# Side-chain swaps in a minibinder for an Aeromicrobium MarR-type protein

The surface this binder covers is mostly helical, with short stretches of loop, and it mixes nonpolar side chains with serines and charged groups. It belongs to an HTH marR-type domain-containing protein from Aeromicrobium, and the sequence shown may be one domain of that protein. All structures and binding outcomes here are computed predictions, and none comes from an assay.

Target sequence: MSSHDRVFDSLYGFFSTCVATGDSDTVDHFMELELSLSQVKALFVLSQTDEPLPIHVLAERIRLSVAATGRAVDLLVTAGLVGRRENPADRRVKHVTITPAGRDATDAHIELKKAAMRAQIARLDPAEAERLHDALVPLLDRSPLEQELSA

Starting binder, 68 residues: GLSPRERYEAREEIIDFLLRIGDELGIEATPRDAREVFEEYAEAVRNGLRDRVSIEDIVRRVLERKAQ

The predicted pose of the binder on its target:
Amino acid sequence: MSSHDRVFDSLYGFFSTCVATGDSDTVDHFMELELSLSQVKALFVLSQTDEPLPIHVLAERIRLSVAATGRAVDLLVTAGLVGRRENPADRRVKHVTITPAGRDATDAHIELKKAAMRAQIARLDPAEAERLHDALVPLLDRSPLEQELSA
Amino acid sequence: GLSPRERYEAREEIIDFLLRIGDELGIEATPRDAREVFEEYAEAVRNGLRDRVSIEDIVRRVLERKAQ
């Protein structure tokens, strides 16, 4: 087993409560909104950007067909969670953006995940928490390297 | 039972099958469907039936019941 595999297992194992609870909490939260899996995936992608996305870009990001993505968007628009925009300069390309109601729904999910993470971390004694923090801090500074490699 | 990694991998596979087979059958898969499939799969693994269950087969059964 590689060191990378061991790290994944350790991190996923430690946060399994919030990941598994997040899955369960995600199901419970979005069941009250009666959203499909396609709608949930689309909503979260849109919540992570401030710019309207063309439907075909959204489809690529959620790995669904343009037709299936279009149906999910239609339902989200009807639910008031997503809005469509037509660009006057390119009326053939519909753009999609999250509404304030859509953002409220995704924020509620994020707060549930944060609460689960805090609960898991609270089980650590102070020395354990300090060691975990010390291990993570150098990794948080890797963003400049990843940006350089992406460019 | 399932390890945390195995739970993660099963969840991703379940969602993938639900979306693909749901599209094939004209059925909109929901988070409730994903929970149902996962619970059936996890129960089978707890009962020592891991080598005898298929996530794809569970997904298809769950979605076909919705079509009725």

Every swap is made in the binder. Each mutant is built from and compared with the reference, meaning the best design so far, initially the starting binder.

## Leucine 25 to arginine and proline 31 to phenylalanine

If these swaps were adopted, would they be worth keeping? No, predicted binding declines sharply. In the reference, Leu25 in helix 1 has no lasting target contact, while Pro31 in helix 2 rests against the target's Val27, Ser36 and Leu37. The mutant cannot be placed reliably on the target, so its contacts are unknown and neither swap can be singled out.

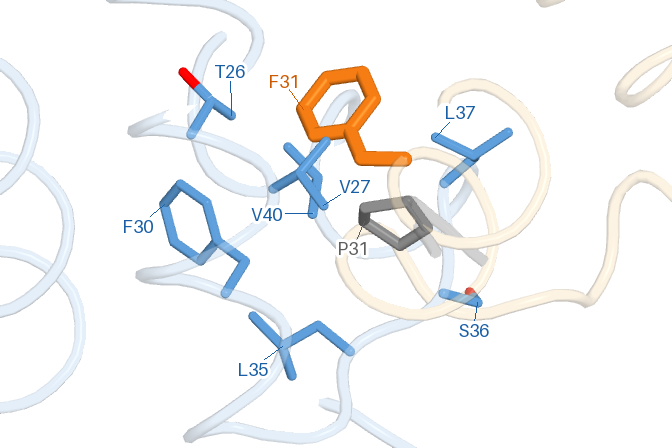
Proline 31 to phenylalanine, overlaid on the reference pose near the target's Val27, Ser36 and Leu37, with the old side chain gray, the new one orange and target residues blue. These views use one predicted model apiece and draw its polar contacts as dashes; only those that persist from model to model count as bonds in the text.

## Proline 4 to tryptophan and arginine 11 to histidine

Would ordering this mutant give a better binder? No, a much worse one is predicted. In helix 1, Pro4 lies against the target's Gly13 and Ser16, and Arg11 forms a salt bridge with the target's Asp23. Tryptophan may be too bulky for so close an approach, but with two swaps and no dependable model of the complex, that is conjecture.

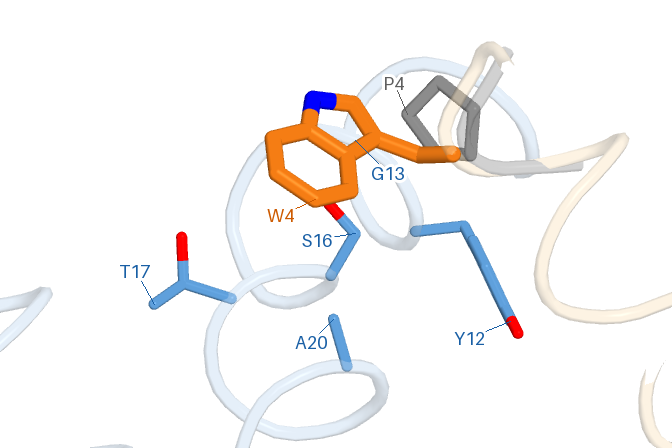
Proline 4 to tryptophan, beside the target's Gly13, Ser16 and Thr17.

## Proline 31 to tryptophan

Would the Trp31 mutant hurt the binder's grip? No, modelled binding holds about steady, and the reference stays. The large ring keeps the target's Val27 and Leu37, gives up Ser36, and reaches Gly22, Phe30 and Val40. This largely nonpolar patch apparently has room to spare, so bulk alone is a poor explanation for the earlier phenylalanine mutant.

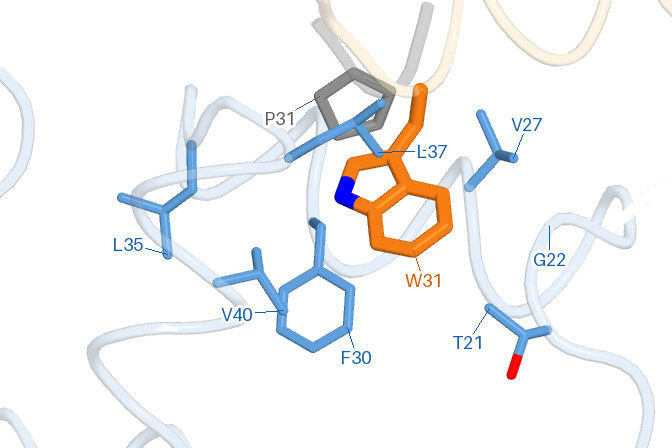
Proline 31 to tryptophan, among the target's Gly22, Val27, Phe30, Leu37 and Val40.

## Tyrosine 8 to tryptophan and proline 31 to alanine

Do these swaps improve affinity? No, predicted affinity drops. Trp8 in helix 1 meets the target's Tyr12 as tyrosine does, but Ala31 retains only the target's Val27, losing Ser36 and Leu37. A methyl group may cover too little of that patch, though the tryptophan could also contribute.

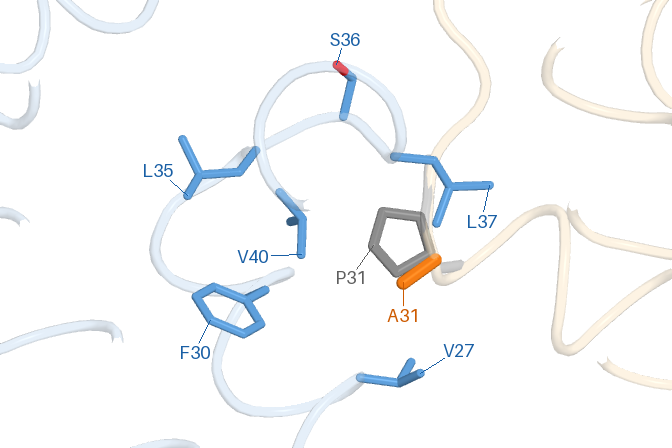
Proline 31 to alanine, with the target's Val27, Ser36 and Leu37.

## Arginine 32 to isoleucine and arginine 35 to tryptophan

Does this pair in helix 2 make a better binder? No, a worse one in the prediction. Ile32 preserves the contact with the target's Met31. Arg35, however, lies across the target's Val27 and Met31 and pairs with its Asp28, whereas Trp35 only grazes Val27. Losing both packing and a salt bridge is the likelier cause, although the swaps are not separated.

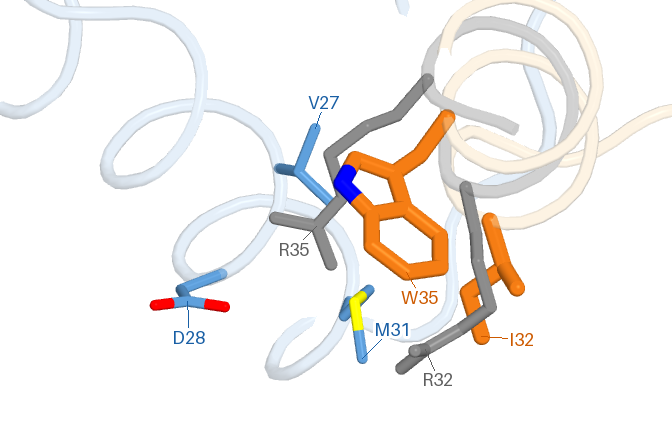
Arginine 35 to tryptophan and arginine 32 to isoleucine, facing the target's Val27, Asp28 and Met31.

## Leucine 19 to histidine

Would His19 be worth keeping? No, computed binding falls steeply, and no trustworthy bound arrangement emerges. Leu19 in helix 1 nestles among the target's Leu37, Ser38, Lys41 and Leu64. As the only swap, it shows that this position matters. A flat, polar ring probably suits the space less well than a branched hydrocarbon.

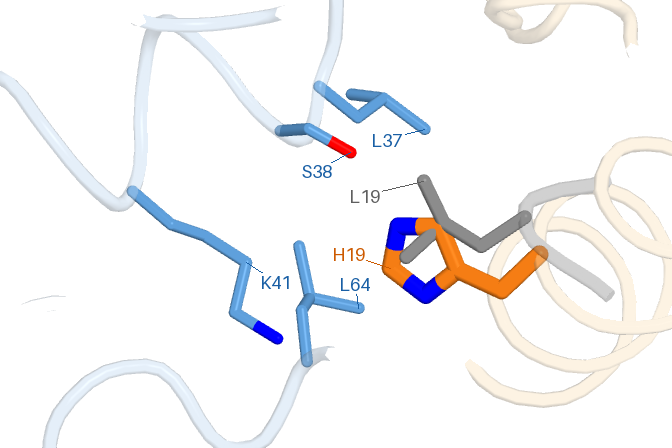
Leucine 19 to histidine, amid the target's Leu37, Ser38, Lys41 and Leu64.

## Arginine 5 to leucine and leucine 18 to lysine

Would ordering this mutant be an upgrade? No, it is expected to bind far worse, and its position on the target is uncertain. In helix 1, Arg5 touches the target's Phe8 and pairs with its Asp9, while Leu18 leans on the target's Leu37. One swap removes a complementary charge and the other puts a charge into a nonpolar contact. Either could be responsible.

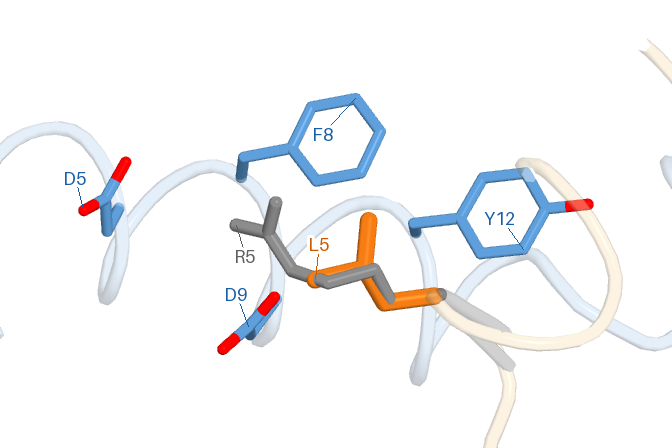
Arginine 5 to leucine, overlaid on the reference pose near the target's Phe8, Asp9 and Tyr12.

## Leucine 19 to phenylalanine and arginine 35 to methionine

Would these swaps hurt the grip? Yes, predicted binding weakens greatly, leaving no credible complex to inspect. Phenylalanine is nonpolar but may be the wrong shape for the space by the target's Leu37 and Leu64, and methionine cannot form a salt bridge with the target's Asp28. Their shares of the loss are unknown.

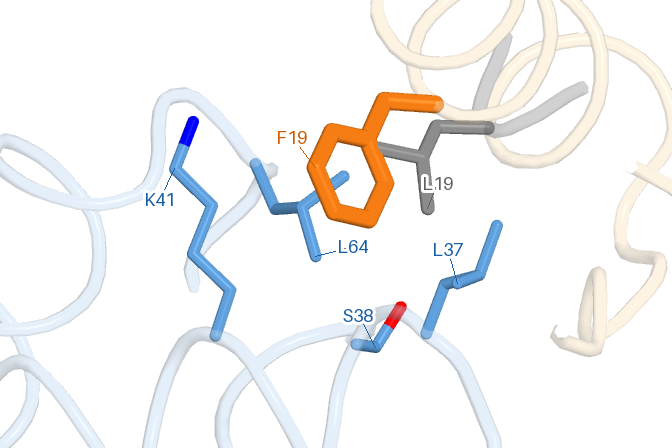
Leucine 19 to phenylalanine, with the target's Leu37, Ser38, Lys41 and Leu64.

## Arginine 11 to tyrosine

Does Tyr11 improve affinity? No, computed affinity is about level, and the reference stands. Tyrosine only brushes the target's Asp23, so that salt bridge disappears, as does the one between Arg5 and the target's Asp9. Meanwhile, the binder's Tyr8, Ile15 and Pro31 gain contacts with the target's Phe15, Leu37 and Phe30, respectively. The added packing may compensate, and a charge at position 11 looks dispensable.

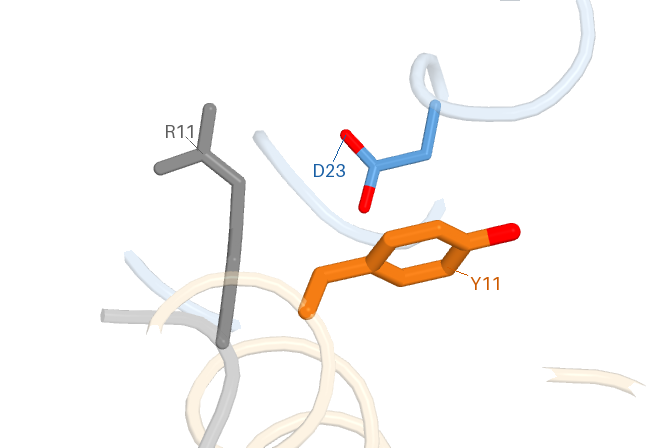
Arginine 11 to tyrosine, opposite the target's Asp23.

## Threonine 30 to phenylalanine

Does Phe30 make this a better binder? No, it is predicted to be much the same, and the swap is left behind. Thr30, in the loop between helices 1 and 2, just skims the target's Ser36 and Leu37. The ring settles against the target's Leu35 and Ser36, but covering this loop seems to add little.

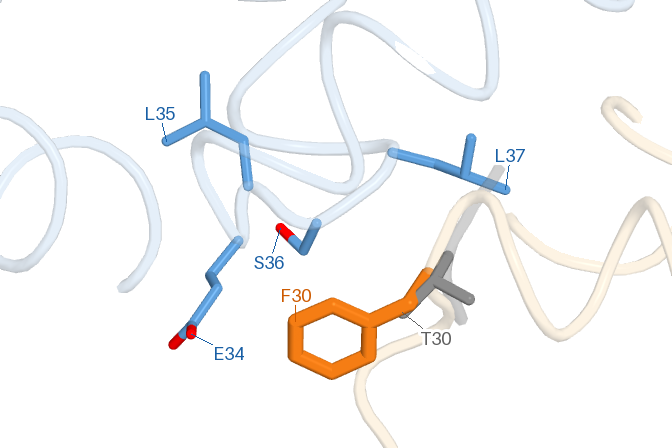
Threonine 30 to phenylalanine, alongside the target's Leu35, Ser36 and Leu37.

## Proline 4 to lysine and proline 31 to leucine

Would these swaps be worth adopting? No, modelled binding declines. Lys4 gives up proline's close fit against the target's Gly13 and Ser16, hardly reaching Ser16 and Thr17. Leu31 keeps the target's Leu37 but trades Val27 and Ser36 for Phe30 and Met31. Since position 31 tolerates tryptophan, the loosened contact at position 4 is a plausible but unproven cause.

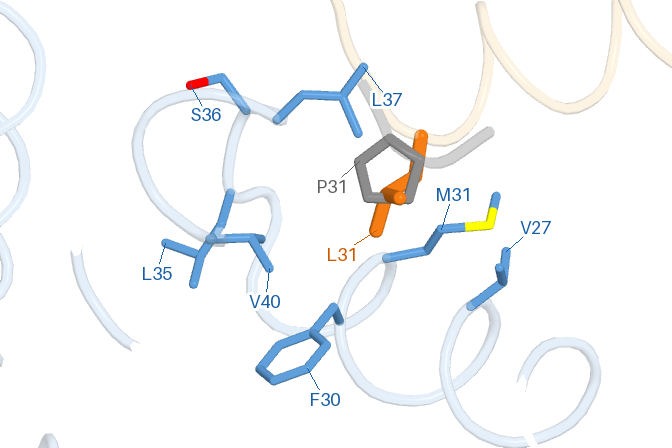
Proline 31 to leucine, near the target's Phe30, Met31 and Leu37.

## Leucine 19 to histidine and aspartate 23 to lysine

Would ordering this combination give a better binder? No, the prediction is far worse, with no reliable placement. The binder's Asp23 in helix 1 pairs with the target's Arg71, so lysine would bring like charges together. Yet His19 alone already causes a large loss, so all this shows is that lysine does not rescue it.

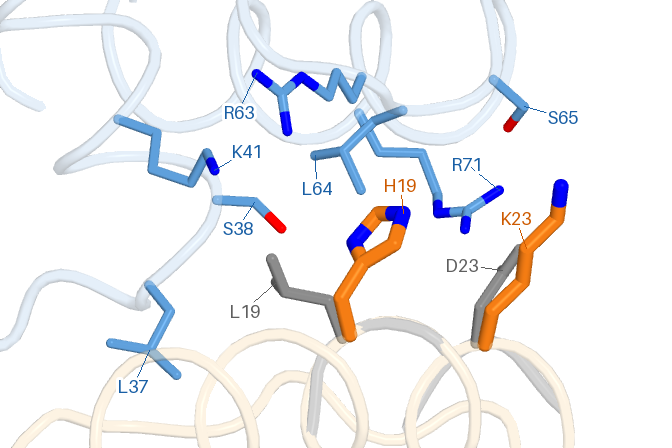
Leucine 19 to histidine and aspartate 23 to lysine, overlaid on the reference pose by the target's Leu37, Leu64 and Arg71.

## Arginine 11 to methionine and arginine 32 to lysine

Would this mutant hurt the grip? No, predicted binding improves, and it becomes the reference. Met11 scarcely meets the target's Asp23, and Lys32 stays against the target's Met31. Elsewhere, Tyr8 gains contact with the target's Ser16, and Arg35 gains a hydrogen bond to the backbone of the target's Ser24. The benefit may come from these neighbors settling, but it cannot be assigned to either swap.

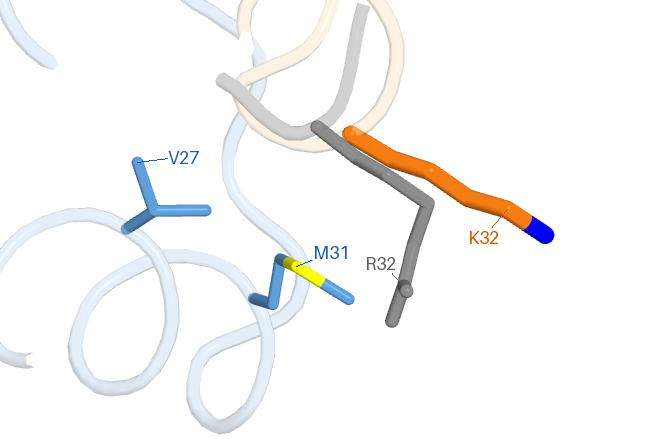
Arginine 32 to lysine, beside the target's Val27 and Met31.

## Glutamate 9 to leucine and glutamate 28 to phenylalanine

Do these swaps improve affinity? No, predicted affinity drops a long way. Glu9 in helix 1 hydrogen-bonds to the target's Tyr12, while Leu9 finds no stable partner. Glu28 in the loop hydrogen-bonds to the target's Ser36 and pairs with its Arg71. Phe28 instead lies against the target's Ser36, Arg71, Ala72 and Leu75.

Arg5 gains some packing, but Pro4 loses the target's Thr17, and Tyr8 loses its Ser16 and Val19. The new nonpolar contact apparently cannot make up for the lost polar bonds and a looser helix 1. Both swaps are dropped.

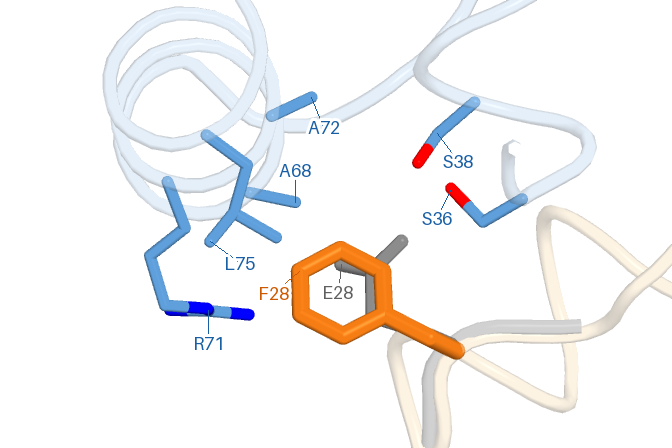
Glutamate 28 to phenylalanine, with the target's Ser36, Arg71, Ala72 and Leu75.

## Lysine 32 to asparagine

Does Asn32 make a better binder? Yes, the prediction says it does, and this mutant becomes the reference. Asparagine still touches the target's Met31, and now the binder's Thr30 and Pro31 do too. This swap earns the credit alone. A shorter, uncharged side chain may let the start of helix 2 sit closer to that methionine.

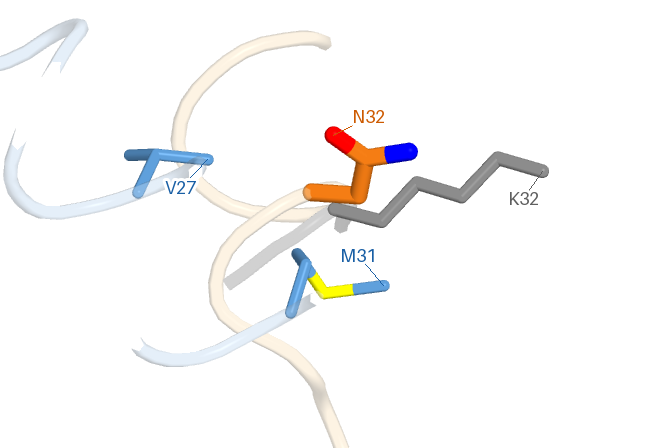
Lysine 32 to asparagine, next to the target's Val27 and Met31.

## Leucine 25 to arginine and glutamate 56 to arginine

Would these swaps be worth keeping? Yes, computed binding improves, and both carry forward. Neither position 25 in helix 1 nor position 56 in helix 3 holds a steady target contact, before or after. The binder's Asp23 gains the target's Leu64 but loses its salt bridge to Arg71, while Pro4 and Leu19 lose the target's Ser16 and Lys41, respectively.

These contacts do not explain the gain. Arg25 also appears in the poorly performing Phe31 mutant, so its effect may depend on its companions.

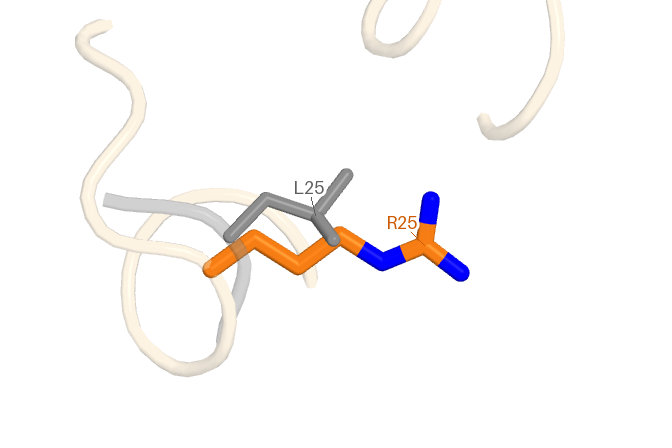
Leucine 25 to arginine, with no target residue near enough to be drawn.

## The resulting design

That last mutant is the best overall, with far better predicted binding than the start and a confidently modelled interface. It carries arginine 11 to methionine, leucine 25 to arginine, arginine 32 to asparagine and glutamate 56 to arginine.

Final sequence: GLSPRERYEAMEEIIDFLLRIGDERGIEATPNDAREVFEEYAEAVRNGLRDRVSIRDIVRRVLERKAQ

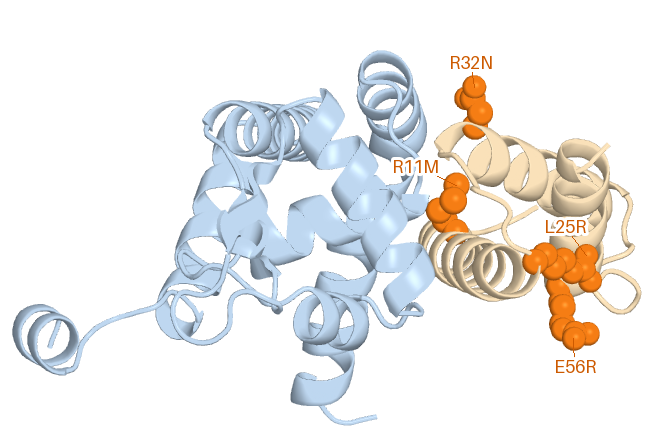
The whole final complex, with the target pale blue, the binder pale orange and side chains that differ from the start as orange spheres.

## What this target wants from a binder

The predictions favor nonpolar cover for the target's Leu37, supplied by the binder's Leu18, Leu19 and Pro31, with the backbone of Ala29 hydrogen-bonded to it. Leucine at 19 has the clearest support, since every mutant with a ring there fares far worse. Position 31 accepts proline or tryptophan, and a small, neutral asparagine at 32 is preferred over lysine beside the target's Met31.

Around this center, the models favor keeping polar partners: Arg5 for the target's Asp9, Glu9 for its Tyr12, Glu28 for its Ser36 and Arg35 for its Asp28. Pro4 and Tyr8 hold helix 1 against the target's Tyr12 to Val19 stretch. Evidence for these positions comes from paired swaps and is less certain. The binder's Asp23 ends up hydrogen-bonded to the target's Ser65, and position 11 needs no charge.

The predictions argue against replacing those polar partners with nonpolar side chains, and against adding aromatic bulk merely to touch more surface, which brings no gain at positions 30 and 31. One possible liability remains untested: the binder's Arg20 sits close to the like charge of the target's Arg63.